The site on this bacterial DUF4314 domain-containing protein posed a problem of mixed chemistry. Acidic loops lay alongside strands bearing basic, small polar and hydrophobic side chains, so an antibody Fv had to accommodate both signs of charge without burying polar groups unpaired. All structures and effects on binding below were computational judgements from a model of the interface, not measurements.

Target sequence: MNEWERLHQQAKRYQTEYPPGTRIMLLSTGRDPNPVEDQTRGTVKVVDDIGTLHCSFDNGRSLGVVPGEDSFRKLTEEELAEEQESGMTEDQGPVMGM

Starting Fv: VH: QVQLKQSDAELVKPGASVKISCKASGYSFTYVLIHWVKQKPEQGLDWIGYIYLEYGVTKYNEKFKDKVTLTADKSSSTASMHLNSLTSEDSAVYFCKRTHKDNFYWGQGTTLTVSS VL: DILMTQSHKFMSTSVGDRVSITCKASQDVFGFLAWYQQKPGRSPKVLIYSASFRYTGVPDRFTGSGSGTDFTLTISNVQSEDLTDYFCQQYLYLPLTFGVGTKLELK

Predicted complex (target, then binder):
Amino acid sequence: MNEWERLHQQAKRYQTEYPPGTRIMLLSTGRDPNPVEDQTRGTVKVVDDIGTLHCSFDNGRSLGVVPGEDSFRKLTEEELAEEQESGMTEDQGPVMGM
Amino acid sequence: QVQLKQSDAELVKPGASVKISCKASGYSFTYVLIHWVKQKPEQGLDWIGYIYLEYGVTKYNEKFKDKVTLTADKSSSTASMHLNSLTSEDSAVYFCKRTHKDNFYWGQGTTLTVSS
Amino acid sequence: DILMTQSHKFMSTSVGDRVSITCKASQDVFGFLAWYQQKPGRSPKVLIYSASFRYTGVPDRFTGSGSGTDFTLTISNVQSEDLTDYFCQQYLYLPLTFGVGTKLELK
């Protein structure tokens, strides 16, 4: 199997493993002059033909996560449950900063 | 530090072929997609396709697939765009560009004029 | 293909003014939106990426805002060198698509 076939098969696996809507946590970014902070959570929007995960992060940043350069993981079932619970609590009171 | 240097302007006759080159420097060749974009006056920008420089893997916008061939020479860090069967509709400025995460780099552009 | 629409091809302003240029995507691009400035005969210069993040070296008077499908580039305290072309680009989906541009002119 040549190196392109290996990359293409990996990209297909990632497209299945990280469908649109998948919640992830960014653990570290590689070489990026403006990195997203470690442990920032994000949502996968699309996995492209070379396996890059294009994510919208909760801090407002939109960034491609490159497997092999960046470290990340899916949120656990416990973390997903906590997100649903936090979304329903008064901790999400409006930010009135006006 | 990253630079994309394109070949000089071309004046060619209808029916000819042309090669426009884009040499990347200042960054690892193995981590980049080189995109190509066509700009006609008053018509905005059209994405032509990309090439993954390390492996020569390409993807084309369907509207350009029969017009354009993209190639790469890893040893010289150079991507090239070949345009065939030129007509006046191919007269434009052609840019190579590279985007890796939030790093946006454009070549200086290569003007192609197709004239009888 | 995602259509990027800039509703005004031309906008008139004066030096010192505040102007806002709009861009609408035909579907959500999830913040993968860049703004460019382009002077005649030059390559595009990125001003804003990720919808609202200023690129390195870009003056503070340039601000990007918006989300979903509606995006705005705002230029405060317009300078004479700002009287040129601006266009948006979504860079999430292929084919990459661009707005046709808005030319900022002296009133």

Binder residues are prefixed HC (heavy chain) or LC (light chain) and numbered sequentially along each chain; unprefixed residues belong to the target. Each step modified the reference, the best design up to that point.

## Step 1

LC p.Gly31Asn changed a CDR-L1 glycine whose backbone hydrogen-bonded to Ser62. Benchmarked against the starting reference, the variant ranked higher for predicted binding and replaced it. LC Asn31 kept that bond, packed against Ser62, and added hydrogen bonds to Ser56 and the backbone of Gly60 and Arg61. A short amide, both donor and acceptor, probably suited these polar groups enough to offset the backbone bonds lost by LC Phe30.

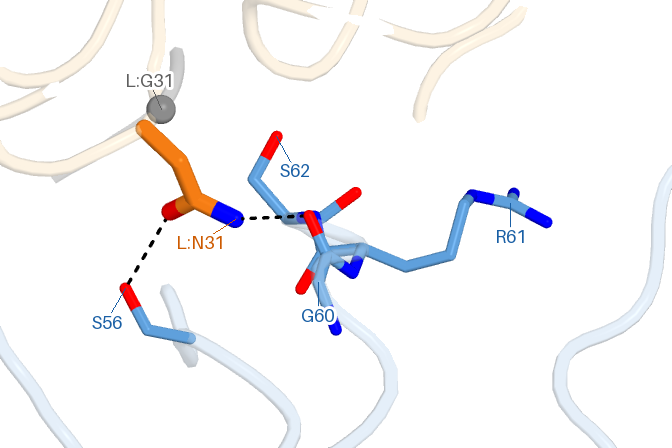
LC p.Gly31Asn (old side chain gray, new orange) with target Ser56, Gly60, Arg61 and Ser62 (blue). Here and below, any dashes link polar atoms that lie close in one sampled model; a bond that most other predictions lack is treated as absent in the text.

## Step 2

HC p.Phe29Ser + p.Tyr50Trp altered a CDR-H1 residue without steady target contact and a CDR-H2 residue that grazed Asp49 and Ile50. The predicted grip loosened, and the reference stood. HC Ser29 hydrogen-bonded to Glu69 and HC Trp50 packed against Ile50, but the pose shifted and the salt bridge from HC Lys59 to Asp49 disappeared. Either substitution might have caused the displacement.

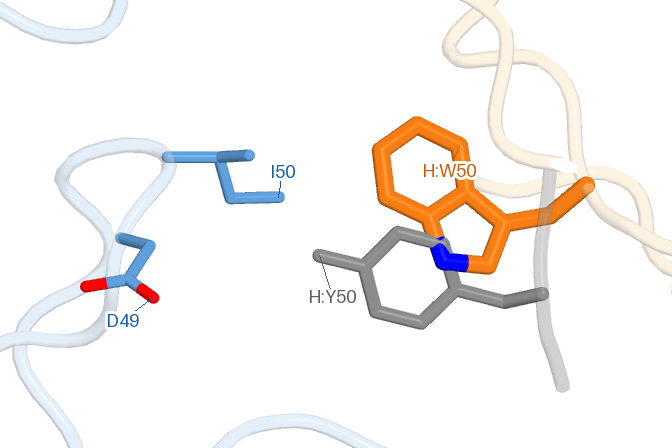
HC p.Tyr50Trp with target Asp49 and Ile50.

## Step 3

HC p.Lys101Arg replaced a CDR-H3 lysine that formed a salt bridge with Asp70, lay against Asp32 and Leu63, and hydrogen-bonded to the Thr29 backbone. Our calculations indicated that it favored complex formation, and it was carried forward. HC Arg101 formed salt bridges with Asp32, Glu69 and Asp70, bonded to the Arg31 backbone, and packed against Gly30, Leu63 and Gly64. The broad guanidinium group probably spanned the clustered carboxylates better than lysine's amine.

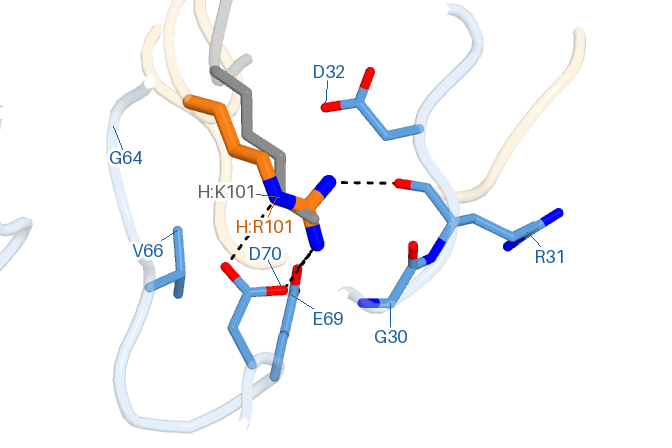
HC p.Lys101Arg with target Gly30, Arg31, Asp32, Gly64, Val66, Glu69 and Asp70.

## Step 4

HC p.Ser28Thr + HC p.Leu33Phe + LC p.Leu94Pro spanned CDR-H1 and CDR-L3, where of these residues only HC Leu33 had a steady contact, with Ile50. Predicted binding improved, and all three entered the reference. HC Phe33 still rested on Ile50, HC Thr28 brushed Arg31, and LC Pro94 made no lasting contact. A larger hydrophobic face or a stiffer loop may have helped, but no substitution was isolated.

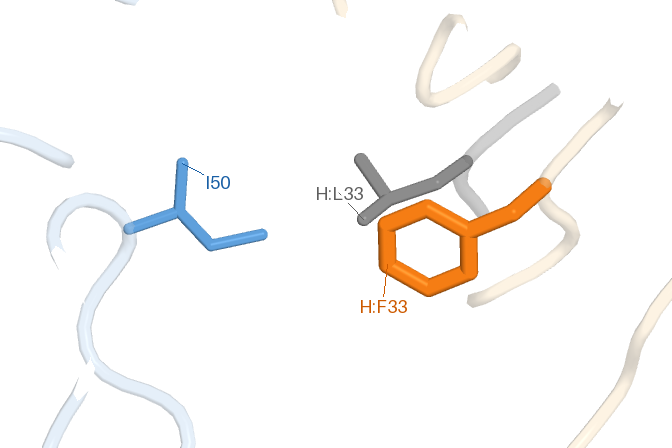
HC p.Leu33Phe with target Ile50.

## Step 5

LC p.Phe32Gln exchanged the CDR-L1 ring that packed against Lys45, His54, Cys55 and Ser62. The variant was annotated as probably a far worse binder and was discarded. LC Gln32 hydrogen-bonded to His54 and touched Val46, but the pose shifted and HC Lys59 parted from Asp49. A flexible amide apparently could not replace a flat ring seated across the strands.

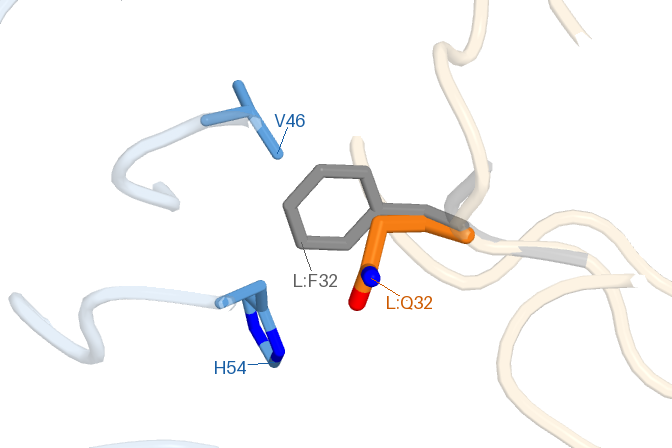
LC p.Phe32Gln with target Val46 and His54, the old binder laid onto the new pose.

## Step 6

LC p.Phe53Lys affected a CDR-L2 residue resting on Gly60 and Arg61. Compared with the reference, it ranked far lower for predicted binding and was not kept. LC Lys53 touched only Gly60, and LC Asn31 lost its bond to the Arg61 backbone. Losing the ring's cover over Arg61 was the likely cost, perhaps compounded by the added positive charge.

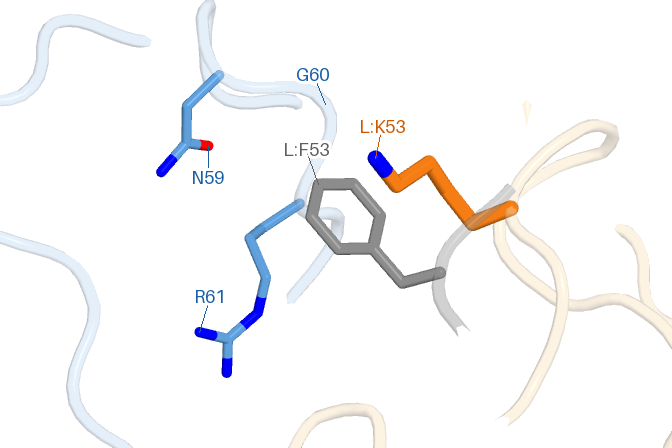
LC p.Phe53Lys with target Asn59, Gly60 and Arg61.

## Step 7

HC p.Tyr52Leu + LC p.Tyr49Lys replaced a CDR-H2 tyrosine lying against Ile50 and a framework tyrosine that hydrogen-bonded to Asn34 and packed against Arg61. The modelled grip tightened, and the pair joined the reference. HC Leu52 only skimmed Leu7 and Ile50, while LC Lys49 sat near the like charge of Arg61. Elsewhere, HC Arg101 gained contact with Thr29 but lost its salt bridge to Glu69. These contacts did not explain the gain, and neither substitution was tested alone.

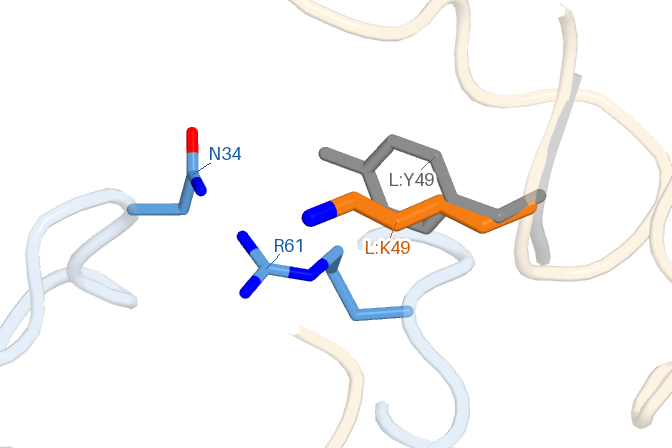
LC p.Tyr49Lys with target Asn34 and Arg61.

## Step 8

LC p.Phe32Asp + p.Phe53Asp put carboxylates in place of the rings covering, respectively, Lys45, His54, Cys55 and Ser62, and Asn59, Gly60 and Arg61. The calculations indicated that the pair disfavored complex formation, and it was set aside. LC Asp32 formed a salt bridge with Lys45 and a hydrogen bond with Ser62, and LC Asp53 paired with Arg61. However, LC Asn31, LC Ser50 and LC Tyr91 lost bonds to Ser62. Exposed ion pairs probably repaid too little of the lost packing.

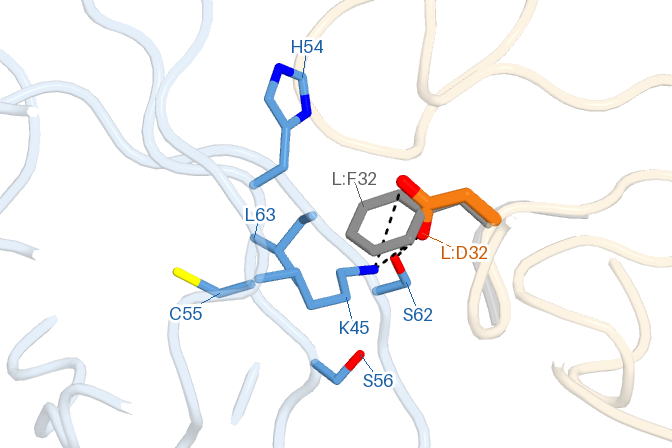
LC p.Phe32Asp with target Lys45, His54, Cys55, Ser56, Ser62 and Leu63.

## Step 9

LC p.Asn31Gln + p.Phe32Gln + p.Lys49Glu changed the amide bonded to Ser56, Gly60 and Ser62, the ring over His54, and the lysine near Arg61. With these, predicted binding weakened sharply, leaving the reference in place. LC Glu49 formed a salt bridge with Arg61, but LC Gln31 lost the asparagine's hydrogen bonds and LC Gln32 contacted only His54. Because LC p.Phe32Gln had been very costly alone, it may have masked the other effects.

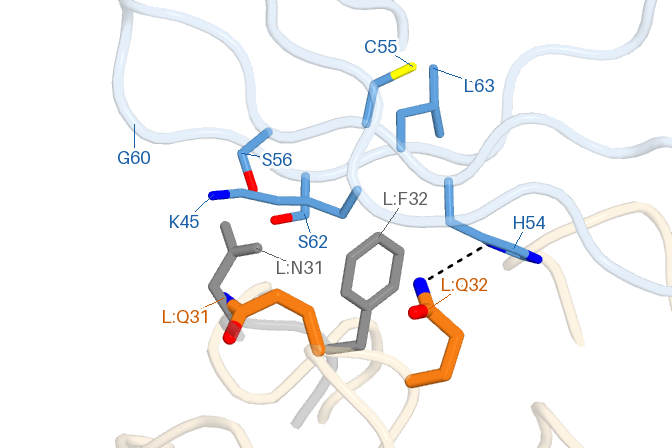
LC p.Asn31Gln + p.Phe32Gln with target Lys45, His54, Cys55, Ser56, Gly60, Ser62 and Leu63.

## Step 10

LC p.Asn31Asp + p.Ser50Tyr altered the same amide and a CDR-L2 serine that packed against Arg61 and hydrogen-bonded to the side chain and backbone of Ser62. This combination was classed as probably a much worse binder and was dropped. LC Asp31 paired with Lys45 instead of its former partners, while LC Tyr50 bonded to His54 and merely packed against Ser62. Aspartate's inability to donate side-chain hydrogen bonds and tyrosine's bulk could each have disrupted the polar network.

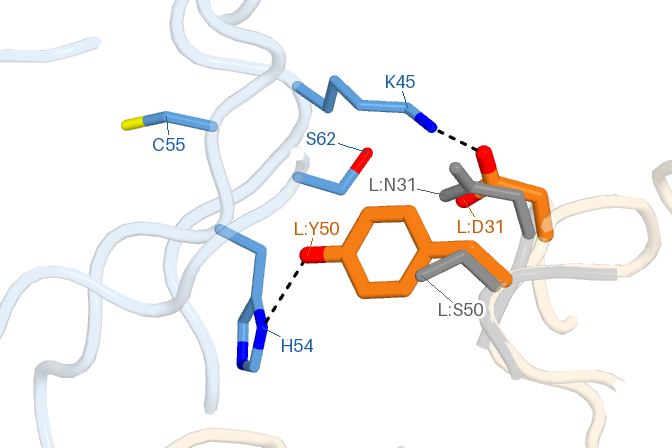
LC p.Asn31Asp + p.Ser50Tyr with target Lys45, His54, Cys55 and Ser62, the old binder laid onto the new pose.

## Step 11

LC p.Tyr91Asp replaced a CDR-L3 tyrosine hydrogen-bonded to Ser62. Set against the reference, it ranked about equally for predicted binding and was not adopted. LC Asp91 had no steady target contact. The tyrosine's bond thus seemed dispensable, perhaps because LC Asn31 and LC Ser50 still engaged Ser62.

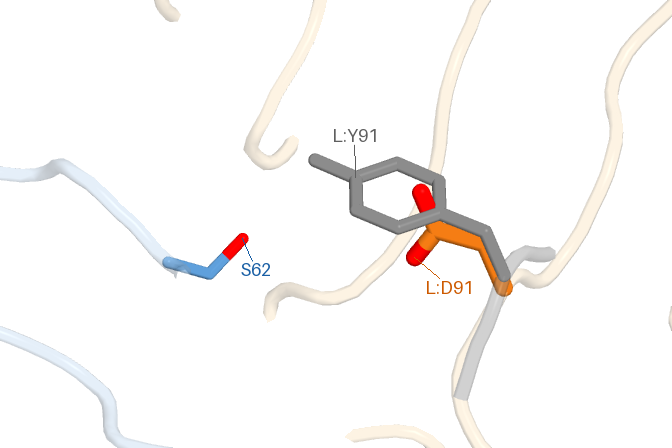
LC p.Tyr91Asp with target Ser62.

## Step 12

HC p.Tyr31Leu + LC p.Lys49Phe changed a CDR-H1 ring lying against Val66 and Glu69, and the framework lysine near Arg61. The computed grip slackened, so the reference was retained. LC Phe49 packed against Arg61, but HC Leu31 reached only Val66 and HC Arg101 lost contact with Thr29. Reduced heavy-chain contact may have outweighed relief of the charge repulsion, although the effects were not separated.

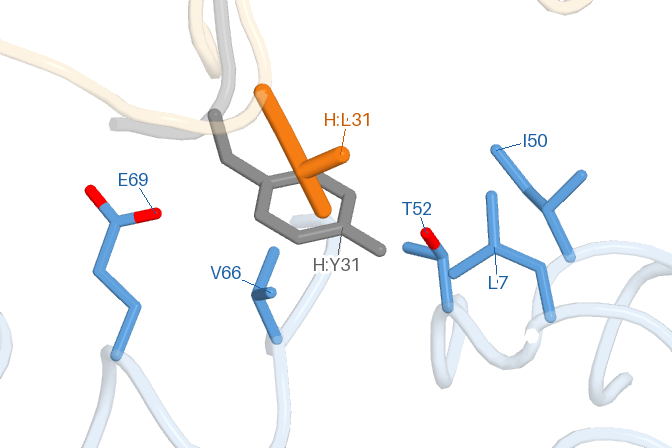
HC p.Tyr31Leu with target Leu7, Ile50, Thr52, Val66 and Glu69.

## Step 13

LC p.Phe30Leu + p.Phe53Leu exchanged a CDR-L1 ring on Lys45 and the CDR-L2 ring on Asn59, Gly60 and Arg61. Our calculations indicated that this disfavored association, and neither was kept. LC Leu30 still touched Lys45, but LC Leu53 retained only Arg61, and LC Asn31 lost bonds to Gly60 and Ser62. Hydrophobicity alone seemed insufficient, suggesting that ring shape mattered at one or both positions.

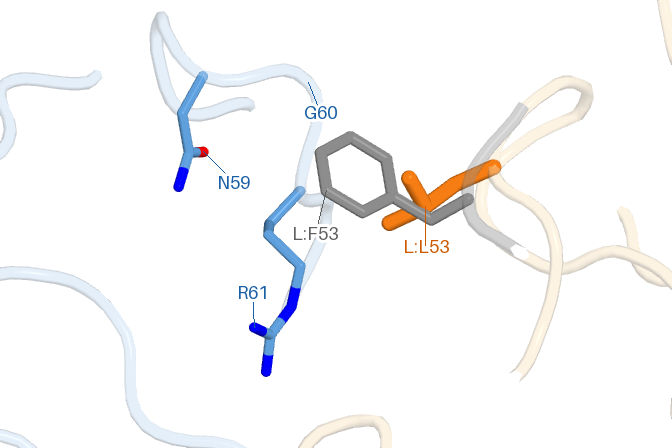
LC p.Phe53Leu with target Asn59, Gly60 and Arg61.

## Step 14

HC p.Thr30Ser removed a methyl group from a CDR-H1 residue hydrogen-bonded to Glu69. Predicted binding held about steady, and the reference kept its threonine. HC Ser30 made the same bond, suggesting that the methyl contributed little.

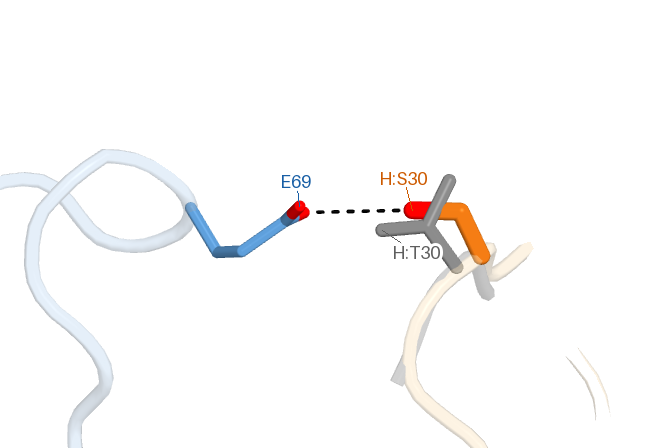
HC p.Thr30Ser with target Glu69.

## Step 15

LC p.Phe30Met placed a flexible side chain where the ring had rested on Lys45. It was assessed as probably a worse binder and was not carried forward. LC Met30 still packed against Lys45, but LC Ser50 and LC Tyr91 lost hydrogen bonds to Ser62, and LC Asn31 traded its backbone bond there for a side-chain one. The rigid ring may have helped position the light chain on the strands.

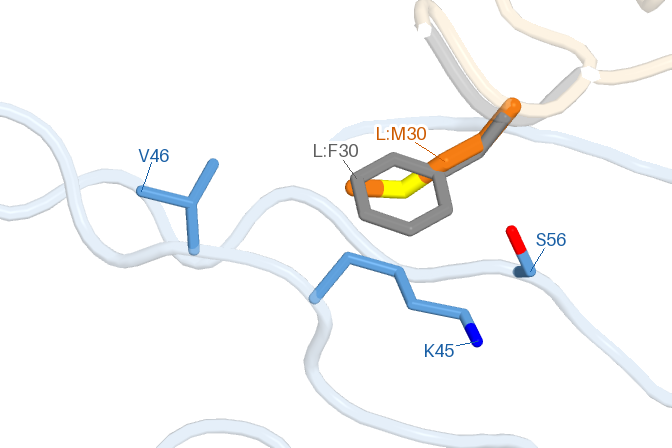
LC p.Phe30Met with target Lys45, Val46 and Ser56.

## Final design and site preferences

The best design was the reference established in step 7. It carried HC p.Ser28Thr + p.Leu33Phe + p.Tyr52Leu + p.Lys101Arg and LC p.Gly31Asn + p.Tyr49Lys + p.Leu94Pro. It ranked far above the starting Fv for predicted binding, and its interface was modelled with confidence.

Final Fv: VH: QVQLKQSDAELVKPGASVKISCKASGYTFTYVFIHWVKQKPEQGLDWIGYILLEYGVTKYNEKFKDKVTLTADKSSSTASMHLNSLTSEDSAVYFCKRTHRDNFYWGQGTTLTVSS VL: DILMTQSHKFMSTSVGDRVSITCKASQDVFNFLAWYQQKPGRSPKVLIKSASFRYTGVPDRFTGSGSGTDFTLTISNVQSEDLTDYFCQQYLYPPLTFGVGTKLELK

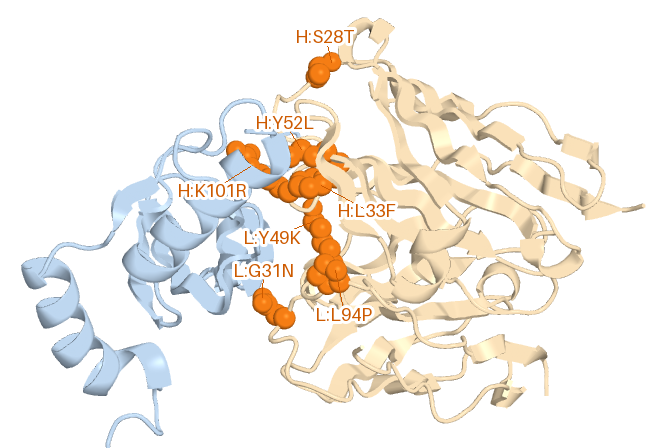
The whole final complex, with the target pale blue, the binder pale orange and side chains differing from the start as orange spheres.

On the target's strands and the adjoining turn, the predictions favored aromatic rings around a compact polar core: LC Phe30 on Lys45, LC Phe32 across Lys45, His54, Cys55 and Ser62, and LC Phe53 over Asn59, Gly60 and Arg61. Among these, they favored a short, neutral amide at LC position 31 to bond with Ser56, Gly60 and Ser62. A small hydroxyl at LC position 50 also fitted, although it was never varied alone.

At the acidic loops, they favored arginine at HC position 101, which paired with Asp32 and Asp70 in the final model. Either threonine or serine at HC position 30 served Glu69, and the hydrogen bond from LC Tyr91 appeared optional. The final model also placed HC Phe33 on Ile50, HC Lys59 with Asp49 and HC Asp102 with Arg61, though their individual worth was untested.

The predictions argued against replacing the rings at LC positions 30, 32 and 53 with the aliphatic, polar or charged residues tried. Variants that gained salt bridges to Lys45 or Arg61 at the expense of ring packing or the hydrogen bonds around Ser62 were consistently predicted to bind less well.